# Reading a nanobody interface with a NADAR family protein

The target is a NADAR family protein from Oscillatoria sp. FACHB-1406, possibly a single domain of it. The binding site is mostly helical, with nonpolar and aromatic side chains bordered by polar and charged ones. The binder is a 116-residue nanobody, numbered sequentially rather than by an antibody scheme.

Target sequence: MNIKNASIVDKVELYFYKQFTFFVDYTSPFSQWYIVPFTLNGITYNCAEQFMMYQKALLFGDLQTAKKIIAAKHPQQHQELGRMVQNFDSTIWSQYCQQIVYRGNKEKFSQHEHLLDLLLKTRGTLLVEAYRHDRKWSVGLDRNDPKIFDISQWPGKNWMGLILTKLREDLM

Starting nanobody: EVQLVESGGGQVETGGSLRLSCQASGSTFIPYYMAWFRQRPGKEREFVATILDDPSLATYGSSVKGRFTISRDNAKSTVYLQMNSLKPEDTAVYYCYADYNKGDSWGQGTQVTVSS

Modelled complex:
Amino acid sequence: MNIKNASIVDKVELYFYKQFTFFVDYTSPFSQWYIVPFTLNGITYNCAEQFMMYQKALLFGDLQTAKKIIAAKHPQQHQELGRMVQNFDSTIWSQYCQQIVYRGNKEKFSQHEHLLDLLLKTRGTLLVEAYRHDRKWSVGLDRNDPKIFDISQWPGKNWMGLILTKLREDLM
Amino acid sequence: EVQLVESGGGQVETGGSLRLSCQASGSTFIPYYMAWFRQRPGKEREFVATILDDPSLATYGSSVKGRFTISRDNAKSTVYLQMNSLKPEDTAVYYCYADYNKGDSWGQGTQVTVSS
Repeated sequence: MNIKNASIVDKVELYFYKQFTFFVDYTSPFSQWYIVPFTLNGITYNCAEQFMMYQKALLFGDLQTAKKIIAAKHPQQHQELGRMVQNFDSTIWSQYCQQIVYRGNKEKFSQHEHLLDLLLKTRGTLLVEAYRHDRKWSVGLDRNDPKIFDISQWPGKNWMGLILTKLREDLM
Repeated sequence: EVQLVESGGGQVETGGSLRLSCQASGSTFIPYYMAWFRQRPGKEREFVATILDDPSLATYGSSVKGRFTISRDNAKSTVYLQMNSLKPEDTAVYYCYADYNKGDSWGQGTQVTVSS
């Protein structure tokens, strides 16, 4: 077990939060698909999804896919290319994916004063990604589902929301 | 212009150990991504190990996991590959790879030969 890969989402205390900030899709600044440039180590990414999928390809030594991801302009292409990463190992990915998502969002929000302000204005709430078809990164519910207001009824883990909530707390 | 120079290759018996080094020169920047690949006789180049700018982010190809360890020394702009419990099937030319955001670079390779 690699102690340096401790879970980011486990550091968020869910019962502290009485209110939620929901985001649904690419139109929200909190989405991985929101187009906004940010730079890390001299590489400029056009959205957090591009960063995430580029890191995934590099993590598994798939240099050809990594080059295609950096060249692709749209988050849908980044996601599709990420599904094609050669030598993918879900156990290894699970150890690092939360840290990778956190790193990309830290740069995204830190490099854009307006976006950082939007994140900080959610203080006191838990961020929640409302997407029916993802039970890991999202809550697994549509925004209009009344169950979305009751954490005990969420079919999904909301890792995306938890990571952004942790990031907000770290940047305050 | 970044150049990568591998060293530490050679001949060793089955079960032996070698330590490869790859030093980057011609750049003041620490490489973002460093990796080892190898090309076995008659095979395509294959992934061996990688280490990201966070040294805790290291992965290995399945055939070398548990036997090889990648590490980096950013002060020396150097990546290492410690190869233990070597097998004849590890015989290959080992290539260092680095990515510096404005391009990438490959070393010329170092031969590792593991005799039975």

All structures and outcomes here are model predictions, so experiments might find different effects on binding. Every replacement is made in the binder, on the best design so far.

## Round 1: L57N + Y97I

Problem: Binder L57 in CDR2 rests against target Y96, and binder Y97 in CDR3 against target L63. How does L57N + Y97I compare with the start?

Solution: It ranks far lower, and the model cannot place it reliably. Asparagine is polar and isoleucine is shorter than tyrosine, so either could weaken a nonpolar contact.

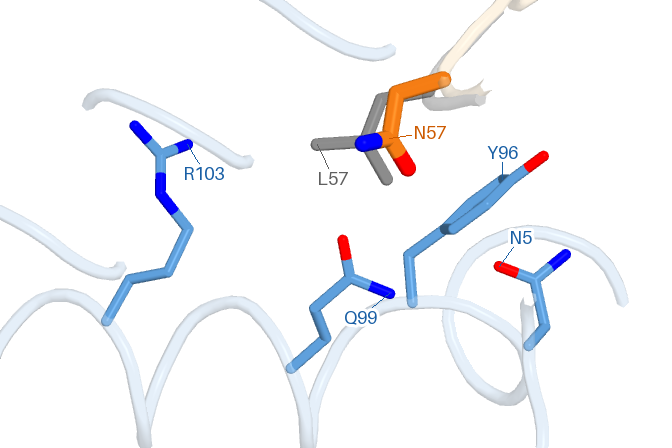
L57N laid onto the earlier pose near target Y96, Q99 and R103, with the old side chain gray, the new one orange and target residues blue. The close-ups each come from a single predicted structure, whose polar contacts are dashed; only those that persist from model to model count as bonds in the text.

## Round 2: L52G + S56W

Problem: In CDR2, L52 grazes target Q55, L58 and L59, while the backbone of S56 hydrogen-bonds to target Y96. What does L52G + S56W do?

Solution: Computed binding goes down sharply, with no dependable pose. Glycine may loosen the loop, or tryptophan may crowd it; the pair does not separate these possibilities.

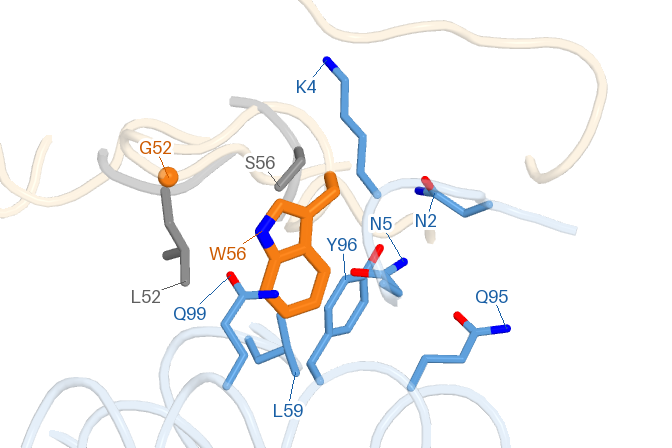
L52G + S56W laid onto the earlier pose, with target L59, Q95, Y96 and Q99.

## Round 3: Y32A

Problem: Y32 in CDR1 lies against target N41, I43 and L58 and hydrogen-bonds to target Q55. What follows from Y32A?

Solution: The design is inferior by the score, and its placement is uncertain. This lone replacement suggests that the tyrosine matters, probably because a methyl group can neither span those neighbors nor form a hydrogen bond.

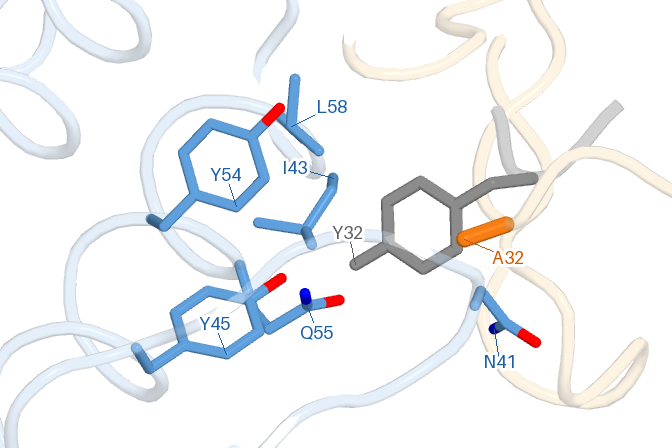
Y32A with target N41, I43, Q55 and L58.

## Round 4: T50Y + A58L

Problem: In CDR2, T50 contacts target L59, and A58 just reaches target Y96. How does T50Y + A58L fare?

Solution: The modelled interface deteriorates severely, leaving no trustworthy arrangement. Both side chains grow, so crowding is plausible at either position.

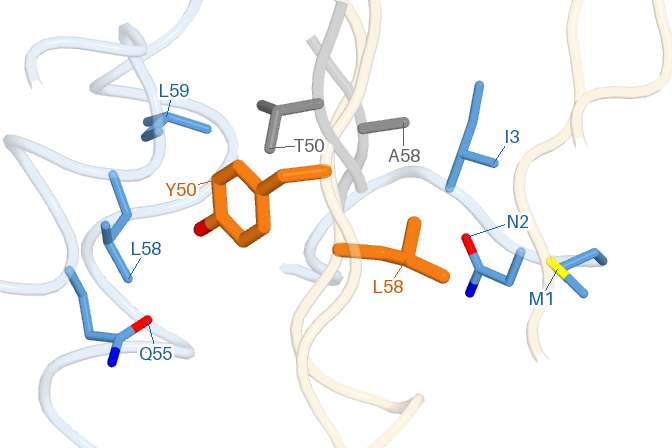
T50Y + A58L with target Q55, L58 and L59.

## Round 5: Y32E + Y97L

Problem: Binder Y32 meets target N41, I43, Q55 and L58, and binder Y97 meets target L63. Where does Y32E + Y97L rank?

Solution: It ranks lower, without a settled pose. Two aromatic rings disappear, and glutamate brings charge to a partly nonpolar patch. The result agrees with round 3 but says little about Y97L itself.

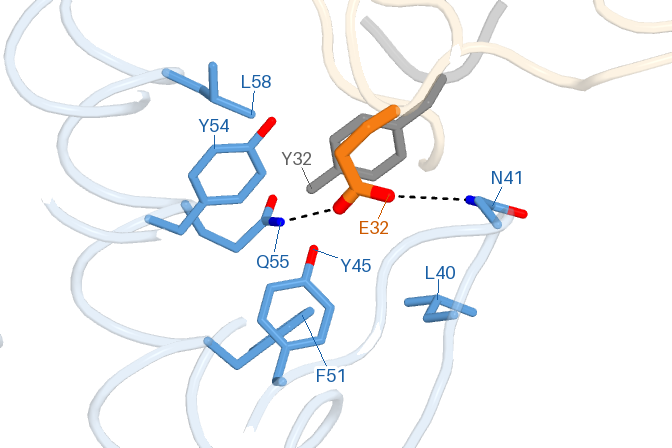
Y32E with target N41, Y54, Q55 and L58.

## Round 6: T50W + D99Y

Problem: Binder T50 sits against target L59, and D99 in CDR3 hydrogen-bonds to target Y54. What is the effect of T50W + D99Y?

Solution: Computed binding drops steeply, and the model finds no convincing complex. Tryptophan may be too large for position 50, although the loss of aspartate could also contribute.

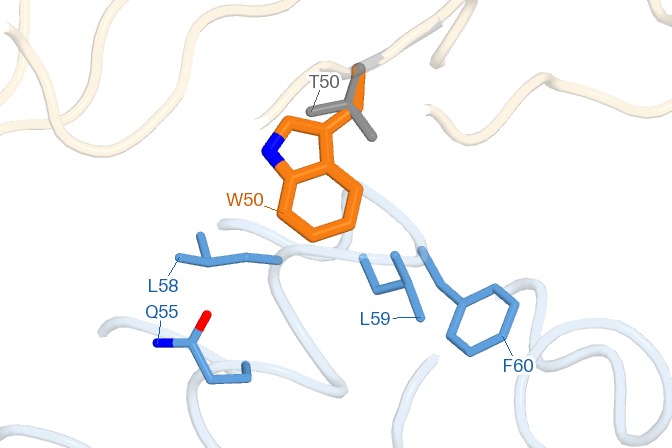
T50W laid onto the earlier pose, with target Q55, L58, L59 and F60.

## Round 7: D53E + D99Y

Problem: D53 in CDR2 hydrogen-bonds to target N41 and forms a salt bridge with target R103; binder D99 bonds to target Y54. How does D53E + D99Y compare?

Solution: The ranking is essentially unchanged, and the start remains the best design so far. E53 only brushes target R103, while Y99 leans on target I43. Binder L52 gains contact with target L59, and binder N101 loses target G42.

New packing may offset the lost polar bonds. Since D99Y is tolerated here, T50W becomes the likelier culprit in round 6.

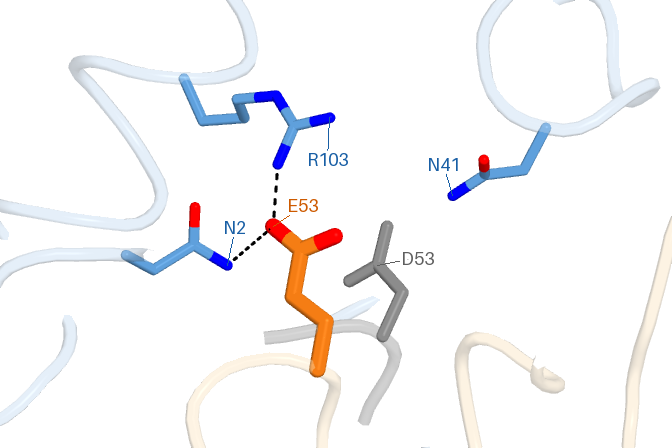
D53E with target N41 and R103.

## Round 8: Y32N + T50Y

Problem: Binder Y32 touches target N41, I43, Q55 and L58, and binder T50 touches target L59. What happens with Y32N + T50Y?

Solution: By the score it is far inferior, and no reliable pose emerges. Asparagine can hydrogen-bond but lacks tyrosine's broad face, and position 50 again grows bulky. Either could account for the decline.

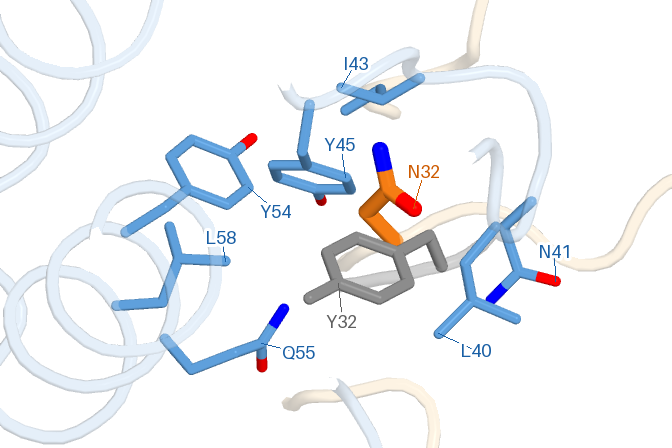
Y32N with target N41, I43, Q55 and L58.

## Round 9: T50M + A58W

Problem: Binder T50 adjoins target L59, and binder A58 lightly touches target Y96. What does T50M + A58W bring?

Solution: Computed binding goes down, and the docking is uncertain. Methionine is flexible but still longer than threonine, and tryptophan dwarfs alanine. As in round 4, limited room is a possible cause.

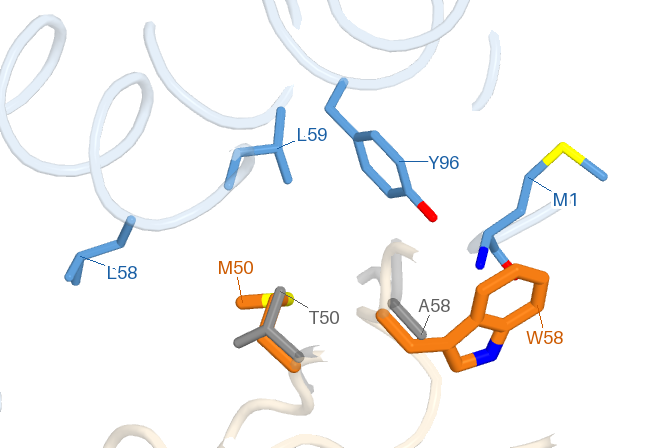
T50M + A58W with target L58, L59 and Y96.

## Round 10: Y32K + Y33K

Problem: Next to Y32, with its contacts around target N41 and L58, binder Y33 lies against target L58 and L63 and hydrogen-bonds to the L58 backbone. How does Y32K + Y33K rank?

Solution: It ranks much lower and cannot be positioned with confidence. Two positive charges probably suit this leucine-rich surface less well than two rings.

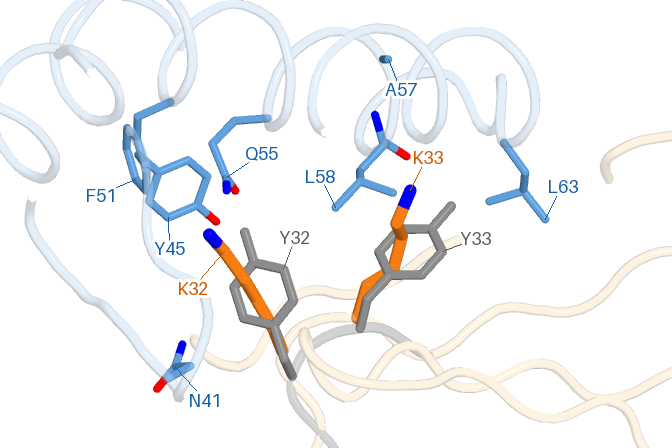
Y32K + Y33K laid onto the earlier pose, with target N41, Q55, L58 and L63.

## Round 11: Y33I + D53S

Problem: Binder Y33 engages target L58 and L63, and binder D53 engages target N41 and R103. What comes of Y33I + D53S?

Solution: The modelled interface deteriorates greatly, with no stable placement. Isoleucine is nonpolar but lacks tyrosine's hydroxyl, and serine cannot form a salt bridge. Both losses may count.

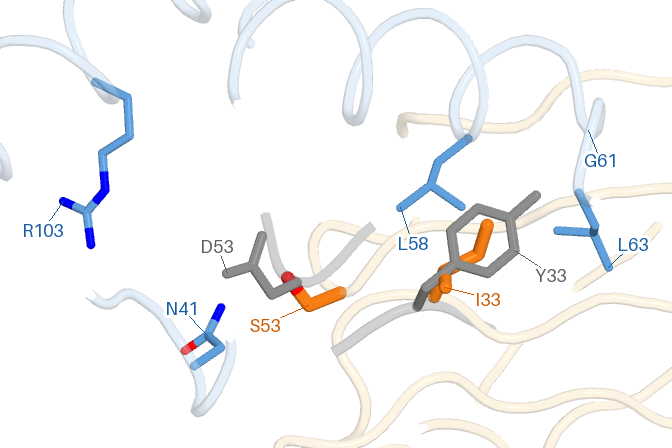
Y33I + D53S with target N41, L58, L63 and R103.

## Round 12: Y33K

Problem: Binder Y33 covers target L58 and L63 and bonds to the L58 backbone. What does Y33K do alone?

Solution: Computed binding falls a long way, and the pose is again unresolved. This replacement is therefore enough for a decline like that of round 10. Tyrosine's combination of a flat ring and a well-placed hydroxyl seems important.

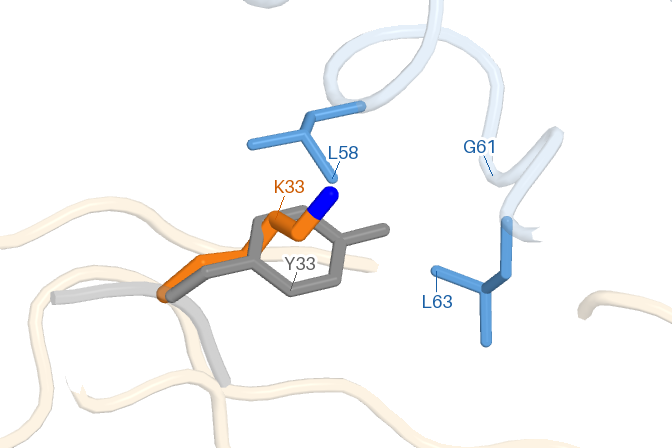
Y33K laid onto the earlier pose, with target L58, G61 and L63.

## Round 13: L57Y + D104Q

Problem: Binder L57 touches target Y96, and D104 in CDR3 forms a salt bridge with target K67. How does L57Y + D104Q fare?

Solution: It is markedly inferior by the score, with no credible pose. Glutamine removes the charge pairing, and tyrosine may fit less well than leucine. Their separate effects are unknown.

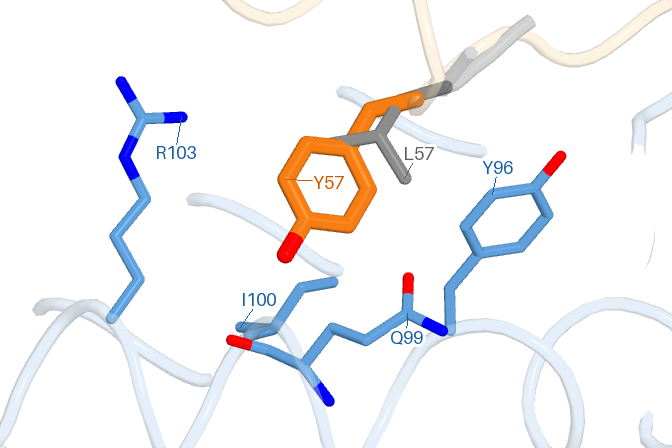
L57Y with target Y96, Q99, I100 and R103.

## Round 14: N101G

Problem: N101 in CDR3 rests against target G42 and I43. What is the result of N101G?

Solution: The design ranks higher and becomes the best design so far. G101 only skims target N41, G42 and I43, and binder Y32 loses its hydrogen bond to target Q55. These contacts do not explain the gain; glycine may let the loop adopt a more comfortable shape.

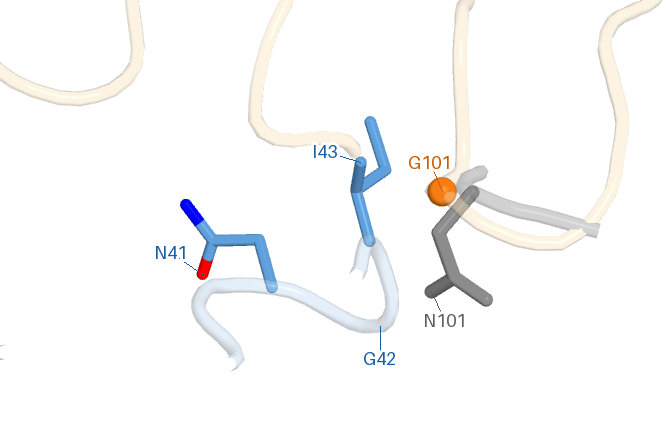
N101G with target N41, G42 and I43.

## Round 15: S56P + D99L

Problem: The backbone of binder S56 hydrogen-bonds to target Y96, and binder D99 bonds to target Y54. What does S56P + D99L do to the N101G design?

Solution: Computed binding goes up substantially, and both replacements are carried forward. L99 settles against target L58, while P56 makes no lasting target contact. The salt bridge with target R103 passes from binder D53 to D54, and binder P55 gains contact with target Q99.

Leucine plausibly suits the nonpolar L58, and proline may reshape CDR2 to present its neighbors better. Neither can take the credit alone.

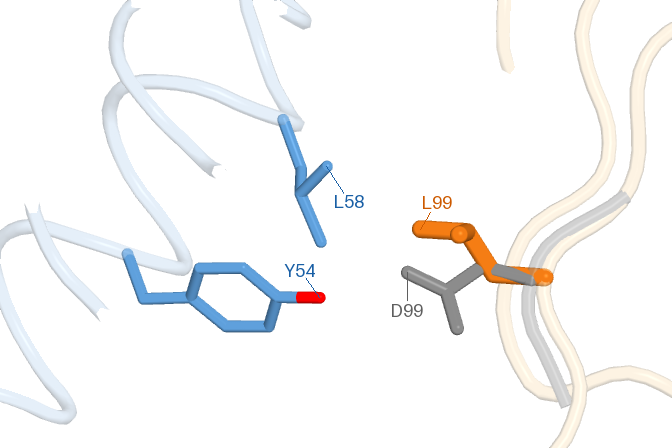
D99L with target Y54 and L58.

## Round 16: Y33V + K102R

Problem: Binder Y33 still contacts target L58 and bonds to its backbone, and K102 in CDR3 lies along target I43. How does Y33V + K102R compare with the best design so far?

Solution: The modelled interface deteriorates heavily, and the placement becomes unreliable. Arginine keeps the charge, whereas valine loses both ring and hydroxyl. Given round 12, Y33V is the stronger suspect.

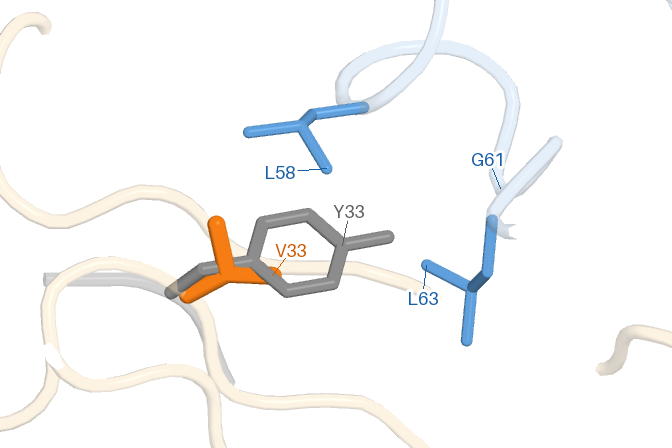
Y33V with target L58, G61 and L63.

## Round 17: A58T + G103R

Problem: Binder A58 grazes target Y96, and G103 in CDR3 has no persistent target contact. What follows from A58T + G103R?

Solution: The design is superior by the score, and both replacements stay. The T58 backbone hydrogen-bonds to target Y96, while the binder's new R103 makes no regular target contact. Binder Y32 gains target Y54, framework F47 reaches target N87, and binder T50 hydrogen-bonds to the target L59 backbone.

Threonine, smaller than the leucine and tryptophan tried earlier, may favor a useful backbone position. An indirect contribution from arginine remains possible.

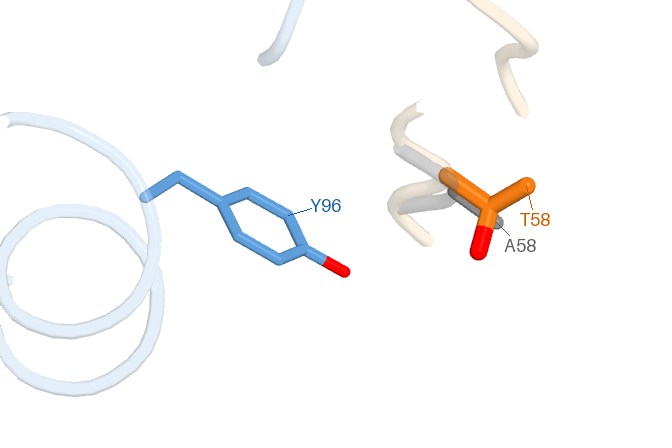
A58T with target Y96.

## The resulting design

The best design overall carries S56P + A58T + D99L + N101G + G103R. It ranks far higher than the start, and its interface is predicted with confidence.

Final nanobody: EVQLVESGGGQVETGGSLRLSCQASGSTFIPYYMAWFRQRPGKEREFVATILDDPPLTTYGSSVKGRFTISRDNAKSTVYLQMNSLKPEDTAVYYCYALYGKRDSWGQGTQVTVSS

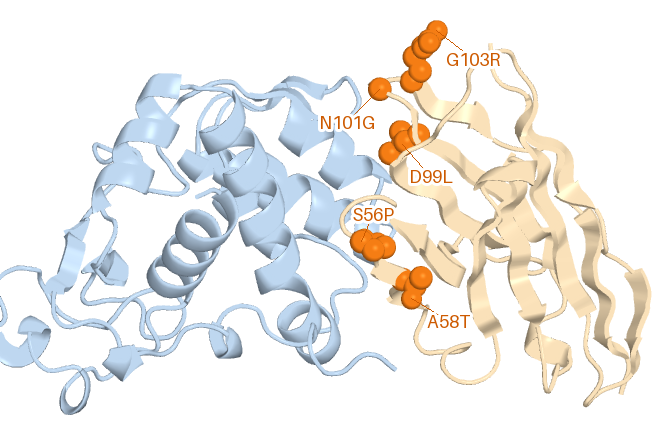
The whole final complex, with the target pale blue, the binder pale orange and side chains that differ from the start as orange spheres.

## What this target wants from a binder

The predictions favor nonpolar cover for target L58, L59 and L63, edged with hydrogen bonds. Binder Y33 and L99 meet L58, binder L52 and L57 meet L59, and binder F37, Y97 and W106 meet L63. Framework F47 covers target F60 and G61. Tyrosines at binder positions 32 and 33 have the clearest support, since single replacements of each lower computed binding.

In CDR2, the favored design has compact threonines at 50, 58 and 59, hydrogen-bonding to the target L59 backbone or to target Y96. Binder P55 and L57 lie against the helix bearing target I100, and the acidic D54 pairs with target R103. Glycine is favored at binder position 101, while P56, T58, L99 and binder R103 are supported only in their pairs.

The predictions argue against removing either CDR1 tyrosine or putting lysine at 33. They also discourage large side chains at binder positions 50 and 58, though these appear only in combined replacements.